# Reading a nanobody interface on a Pseudomonas DUF7716 protein

The target is a DUF7716 domain-containing protein from an unclassified Pseudomonas, possibly just one domain of it. The site is mostly helical, with neighbouring loops, and mixes greasy and acidic side chains.

Target: MLRNNQYYSLAEIIDDVRLQGNTGDDFCLYGQDREGMDLQQPYMVADYPDVVGDRVVNPDAVQAEGLGYVYSGQQFADVISVVMMQKPEAGYAECVRALDHYQEHDAFLEL

Starting binder, a 123-residue nanobody: QVQLQESGGGLVQAGSSLRLACAATGSTFSFKVMGWYRQAPGKQRGMVAIIFESGGKFYADSVKGRFTISRDNAKNTVYLQMNSLKPEDTATYYCHAHTNPLLYLSSEDDEYWGQGTQVTVSS

Modelled complex:
Amino acid sequence: MLRNNQYYSLAEIIDDVRLQGNTGDDFCLYGQDREGMDLQQPYMVADYPDVVGDRVVNPDAVQAEGLGYVYSGQQFADVISVVMMQKPEAGYAECVRALDHYQEHDAFLEL
Amino acid sequence: QVQLQESGGGLVQAGSSLRLACAATGSTFSFKVMGWYRQAPGKQRGMVAIIFESGGKFYADSVKGRFTISRDNAKNTVYLQMNSLKPEDTATYYCHAHTNPLLYLSSEDDEYWGQGTQVTVSS
Repeated sequence: MLRNNQYYSLAEIIDDVRLQGNTGDDFCLYGQDREGMDLQQPYMVADYPDVVGDRVVNPDAVQAEGLGYVYSGQQFADVISVVMMQKPEAGYAECVRALDHYQEHDAFLEL
Repeated sequence: QVQLQESGGGLVQAGSSLRLACAATGSTFSFKVMGWYRQAPGKQRGMVAIIFESGGKFYADSVKGRFTISRDNAKNTVYLQMNSLKPEDTATYYCHAHTNPLLYLSSEDDEYWGQGTQVTVSS
């Protein structure tokens, strides 16, 4: 069970979606500004950002840690769903490839 | 009670186009995933295309580049534009909707099916 304003490994987040049925409705992922998803790095799980006028405002805990938005929980869960539908035995590496592919191409990775 | 109603099927010649529509009625909520499955006699029902509420789309290899899925969330309606139809596309096409984006964990309570619409493509 993911709790907001806390750090988790990417593997823990993937498993909370694919094994525990987290639909991604109540969280986003935040982390350091870098290329692609990284199994070796923790991500902060926190609420969706607010939109104030034309600005996106990240949660206070995210700002306090100097982190940036990485993934919406809903898109994250959608990507994992498509991975599992294609390949029920998919491992973490395939999930990471799929997450990166979606961010880069706005399309689900075909396995 | 939720009902899915397909329309737009028919008999066409190879190379033709058809547009299927499926409207969901009786729901006070949006579906997380909507899509189209098809089944020919003696075959297993197979995924044709799905579309997530967020707009993400996924297609079976056999229809890529020829079929386009879209949805109107305000109308709870999903569409399938089928171009360059082949005899191999002949099947009953079923509308499918899920209240849970995690398709691999779906139960019968999470999913709804239409009654199907026949698409027949003659050579």

Numbering runs sequentially along each chain, not by an antibody scheme. All structures and binding outcomes here are computed, not measured in a lab. Each candidate is compared with the parent, the best design so far.

## 1. Y104V

Q: Is Y104V, in CDR3, predicted to raise, lower or preserve binding?

A: Lower it sharply. The tyrosine hydrogen-bonds to the backbone of target V17 and rests against target R18, S81 and M84. With valine, no reliable bound arrangement emerges, suggesting that the long aromatic side chain anchors the loop.

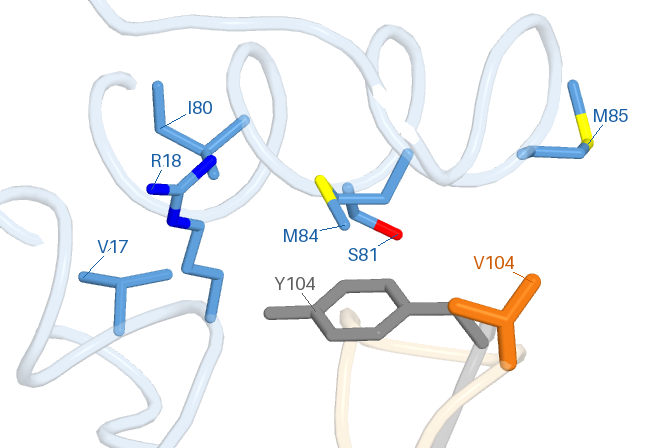
Y104V near target V17, R18, S81 and M84, with the old side chain gray, the new one orange and the target's residues blue. Dashes in these pictures mark polar contacts in a single prediction; some don't hold up in repeat predictions, and the text doesn't count them.

## 2. I50W

Q: Would I50W, in CDR2, be worth keeping?

A: Yes, predicted binding improves, and this becomes the parent. Both side chains touch target M85. Binder F58 leaves that methionine while L103 reaches it, and binder L102 gains target V17 and S81. The benefit may come from these resettled neighbours.

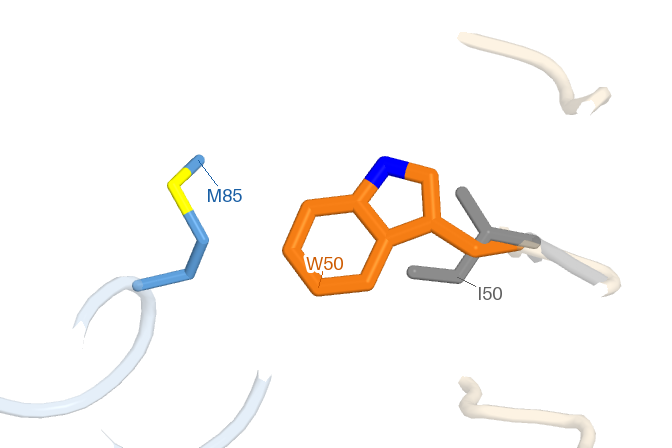
I50W beside target M85.

## 3. Y104V

Q: With Y104V in this new parent, would the binder hold more firmly?

A: No, far less firmly, by prediction. Valine keeps only target M84, losing the hydrogen bonds to the target's V17 and R18 backbone. The binder shifts, and its P101 releases target T23 and S81. Valine seems too short to span the patch.

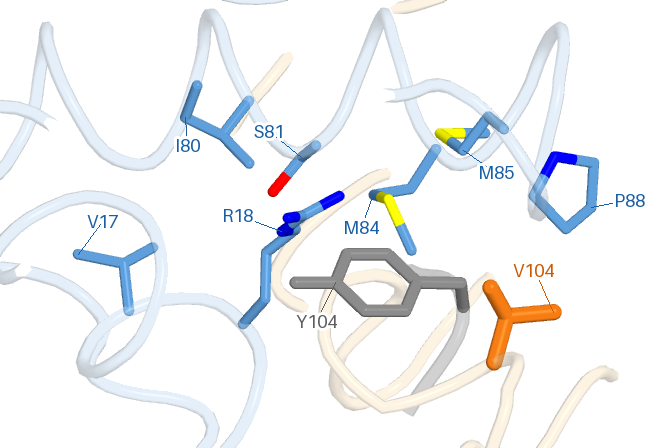
Y104V with target V17, R18, S81 and M84.

## 4. L103P and Y104N

Q: Do L103P and Y104N, both in CDR3, raise, lower or preserve predicted binding?

A: They lower it greatly. Proline, lacking a backbone NH, loses leucine's hydrogen bond to target S81 and touches target M84 and P88 instead of M85. Asparagine bonds to the target's R18 backbone but loses tyrosine's packing. The binder moves, and neither change can be blamed alone.

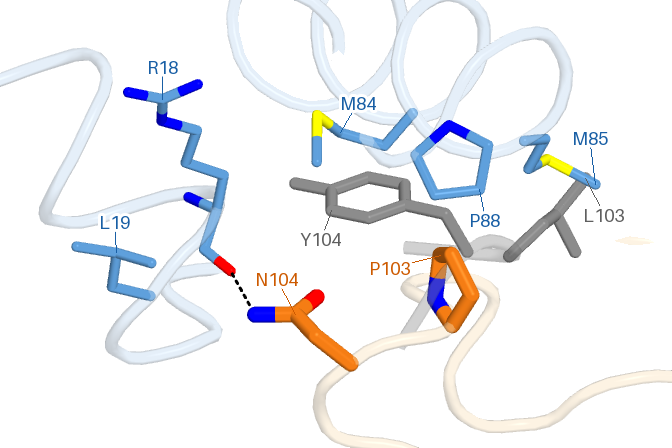
Y104N and L103P near target R18, M84, M85 and P88, with the old binder overlaid on the new pose.

## 5. K32R and E108P

Q: Are K32R in CDR1 and E108P in CDR3 worth adopting?

A: Yes, modelled binding improves, and both carry forward. Lysine forms a salt bridge with target D25. Arginine's broad, charged tip pairs with both D25 and D78 and hydrogen-bonds to the target's T23 and Q74 backbone. Binder position 108 makes no lasting contact either way. Arginine is the likelier contributor, though this pair cannot separate them.

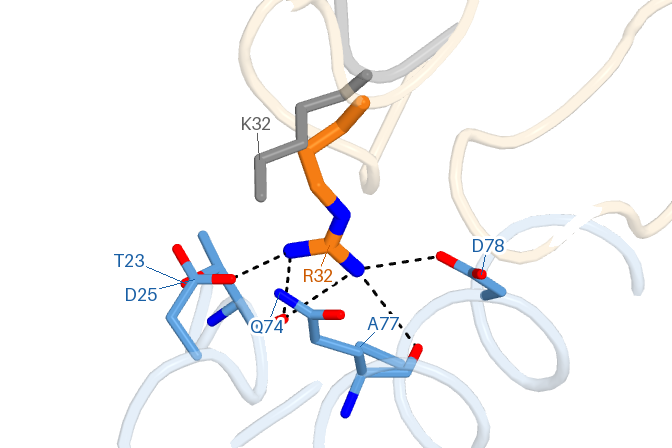
K32R among target T23, D25, Q74 and D78.

## 6. F52Q and L103F

Q: Would F52Q in CDR2 with L103F in CDR3 give a firmer hold?

A: No, the predicted hold is much weaker. In the parent, F52 lies against target D78, V82 and F108, while L103 touches target M85 and bonds to S81. The candidate has no dependable pose. Either lost aromatic packing or crowding at 103 could be responsible.

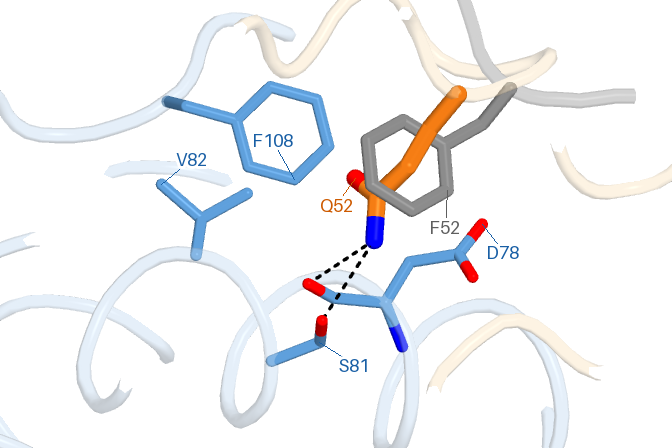
F52Q near target D78, V82 and F108.

## 7. Y104V

Q: Now that the binder carries R32 and P108, does Y104V raise, lower or preserve binding?

A: It lowers predicted binding, though less severely than before. Valine keeps target M84 and M85 but loses both the packing and the hydrogen bond at R18. The arginine's added contacts may help keep the binder in place.

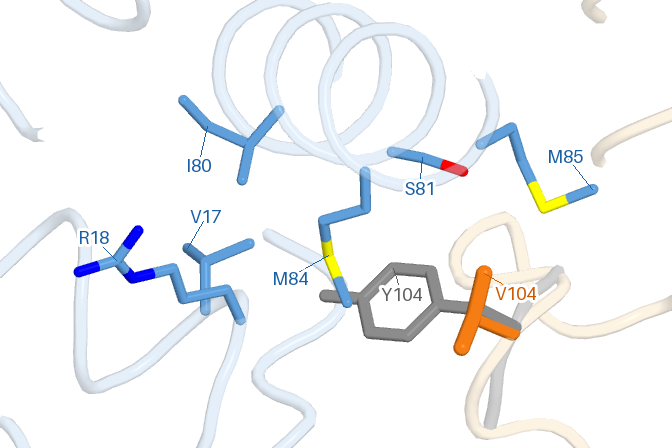
Y104V beside target R18, M84 and M85.

## 8. H98N

Q: Would H98N, in CDR3, be worth keeping?

A: Yes, computed binding improves, making this the parent. Neither histidine nor asparagine steadily touches the target. Binder L102 regains a contact with target A77, so an effect on loop shape is possible, but the contacts do not settle the cause.

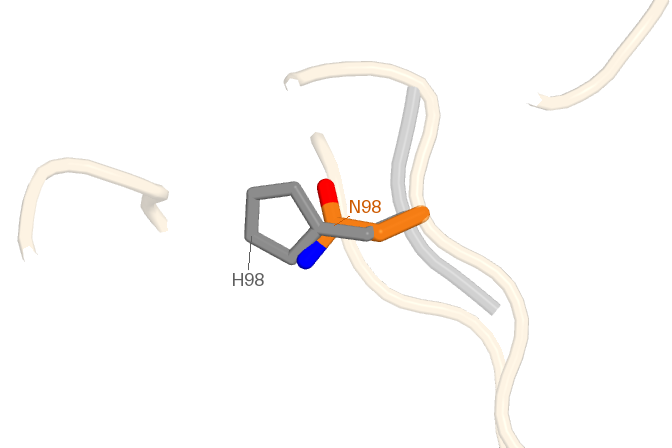
H98N, with no target residue close enough to draw.

## 9. N98S

Q: Would N98S make the binder grip more firmly?

A: No, about as firmly as before in the prediction, so N98 stays. Serine also sits clear of the target. Binder L102 loses target A77, suggesting that this contact alone does not explain the previous gain.

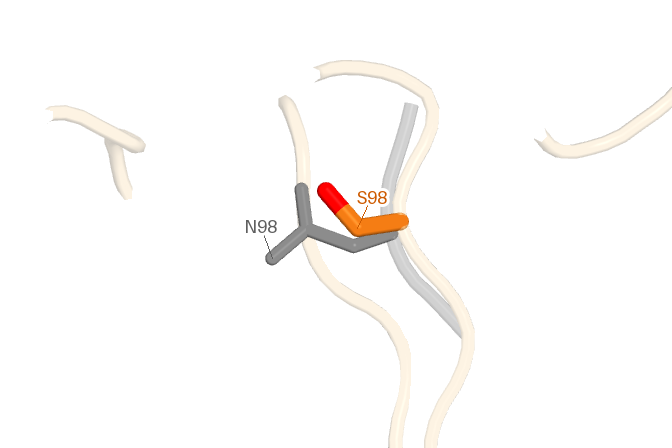
N98S, with no target residue within drawing range.

## 10. Y104A

Q: Does Y104A raise, lower or preserve modelled binding?

A: It lowers it steeply. Alanine's methyl group keeps none of tyrosine's contacts with target R18, M84 and M85. The binder repositions, and its P101 again loses target T23 and S81.

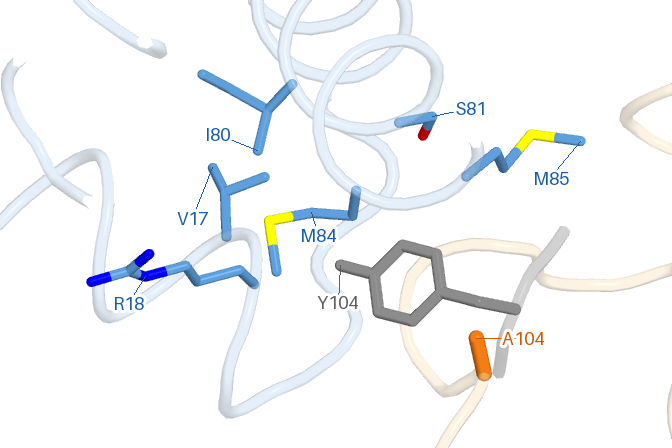
Y104A near target R18, M84 and M85.

## 11. F52Y and L102T

Q: Are F52Y in CDR2 and L102T in CDR3 worth adopting?

A: No, predicted binding declines heavily. Tyrosine keeps phenylalanine's partners. Threonine trades leucine's packing on target V17, G21, A77 and S81 for a hydrogen bond to S81, and binder L103 loses its own bond there. That points toward the threonine, but neither change is tested alone.

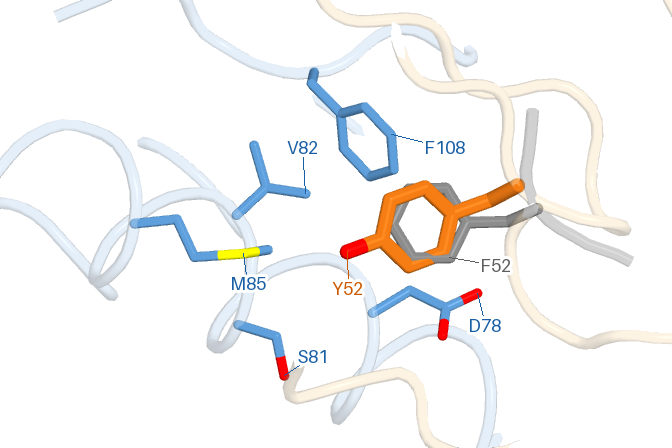
F52Y against target D78, V82 and F108.

## 12. Y104D

Q: With Y104D, would the binder hold on more tightly?

A: No, it is expected to hold far more loosely. Aspartate might seem a match for target R18, but no salt bridge forms. Tyrosine's contacts vanish and the binder shifts. A short, charged group probably suits the target's two methionines poorly.

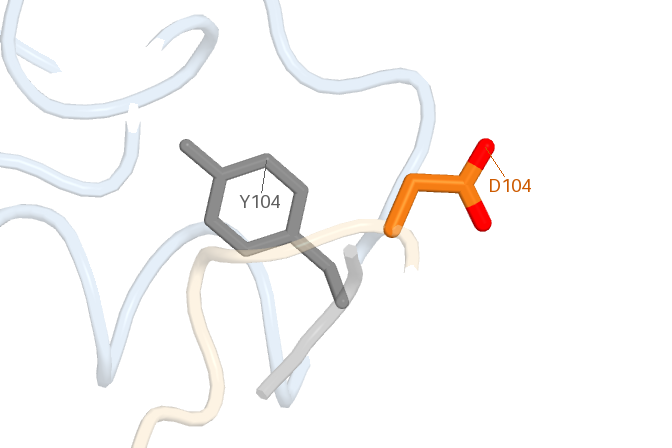
Y104D, with the old binder overlaid on the new pose and no target residue close enough to draw.

## 13. W50I

Q: Does reverting with W50I raise, lower or preserve predicted binding?

A: It roughly preserves it, and W50 stays. Isoleucine still touches target M85, and binder F58 returns there from target F108, while binder L102 and L103 each lose a contact. Tryptophan's earlier advantage apparently depends on the surrounding sequence.

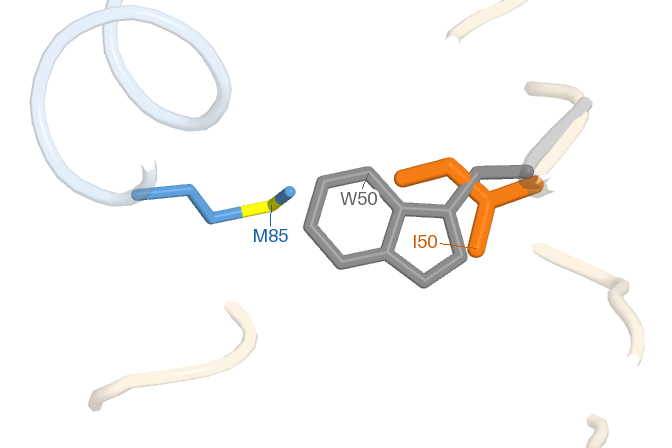
W50I next to target M85.

## 14. S54Y and F58I

Q: Would S54Y and F58I, both in CDR2, be worth keeping?

A: No, computed binding declines. Tyrosine exchanges serine's hydrogen bond with target D78 for bonding and packing at Q74. Isoleucine keeps target V82 and F108 but misses Q86, which phenylalanine reaches. Either loss could matter.

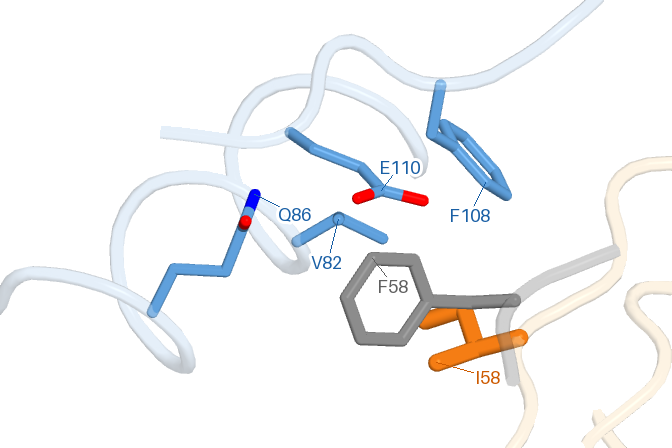
F58I with target V82, Q86 and F108.

## 15. Y104G

Q: Would Y104G give a firmer hold?

A: No, a far weaker one is predicted. With no side chain, glycine gives up target R18, M84 and M85, and the binder slips much as it does with alanine. Extra flexibility does not appear to replace the ring.

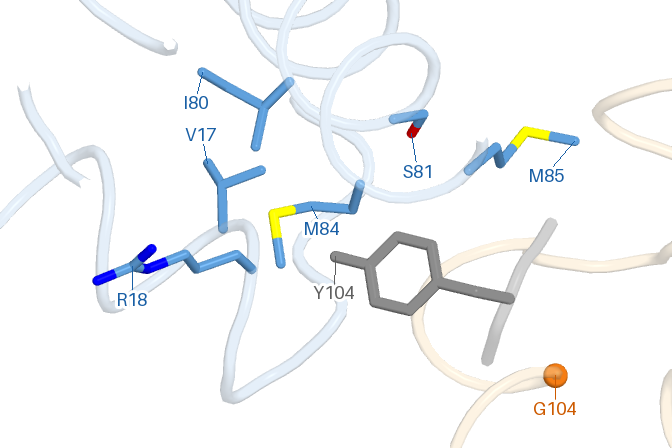
Y104G near target R18, M84 and M85.

## 16. F52L

Q: Does F52L raise, lower or preserve binding?

A: It lowers predicted binding drastically. Leucine retains target D78 but loses V82 and F108. The pose changes, and binder F58 loses those same two partners. Being greasy seems insufficient here without the ring's broad, flat face.

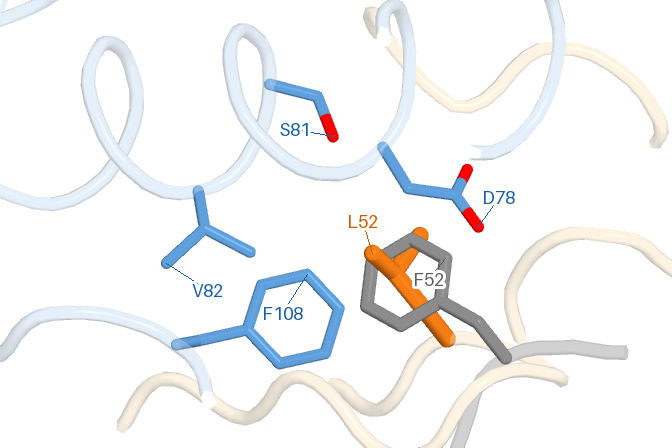
F52L by target D78, V82 and F108.

## 17. R32A

Q: Would R32A be worth adopting?

A: No, modelled binding falls sharply. Alanine loses the salt bridges to target D25 and D78 and the backbone bonds at T23 and Q74. Made alone, this change supports a major role for the arginine.

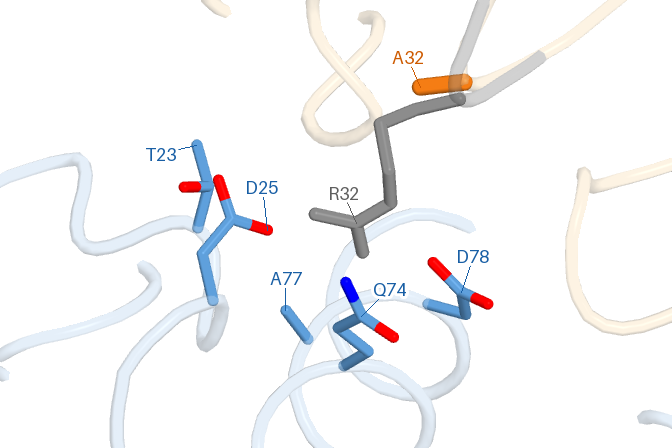
R32A near target T23, D25, Q74 and D78.

## What this target wants

The best design is candidate 8, carrying K32R, I50W, H98N and E108P. It has a confidently modelled interface and is predicted to bind far better than the start.

Final binder: QVQLQESGGGLVQAGSSLRLACAATGSTFSFRVMGWYRQAPGKQRGMVAWIFESGGKFYADSVKGRFTISRDNAKNTVYLQMNSLKPEDTATYYCHANTNPLLYLSSPDDEYWGQGTQVTVSS

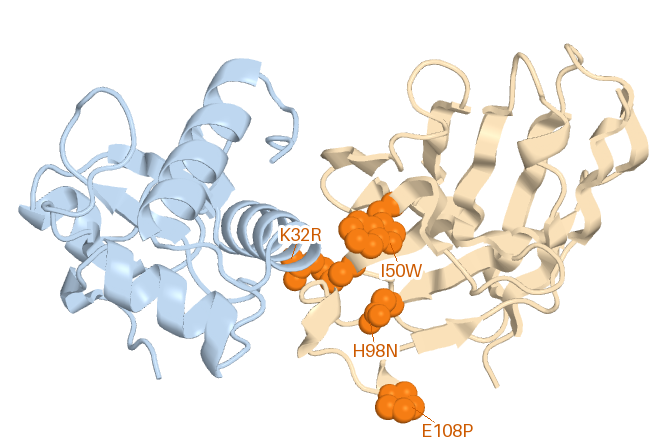
The final complex, with the target pale blue, the binder pale orange and the side chains that differ from the start as orange spheres.

The predictions favor three anchors on the binder. Position 104 wants tyrosine, spanning target R18, M84 and M85 and bonding to the R18 backbone. Position 52 wants phenylalanine against target V82 and F108. Position 32 wants a long, positive side chain, apparently best supplied by arginine, between target D25 and D78.

Around these, the predictions favor keeping binder L102, L103, S54 and F58, though all are changed only in pairs. Binder position 50 accepts tryptophan or isoleucine against target M85, and position 98 does similarly with asparagine or serine. Avoid small or charged replacements at binder position 104, leucine at 52 and alanine at 32, and be wary of disturbing the CDR3 backbone bonds to target S81.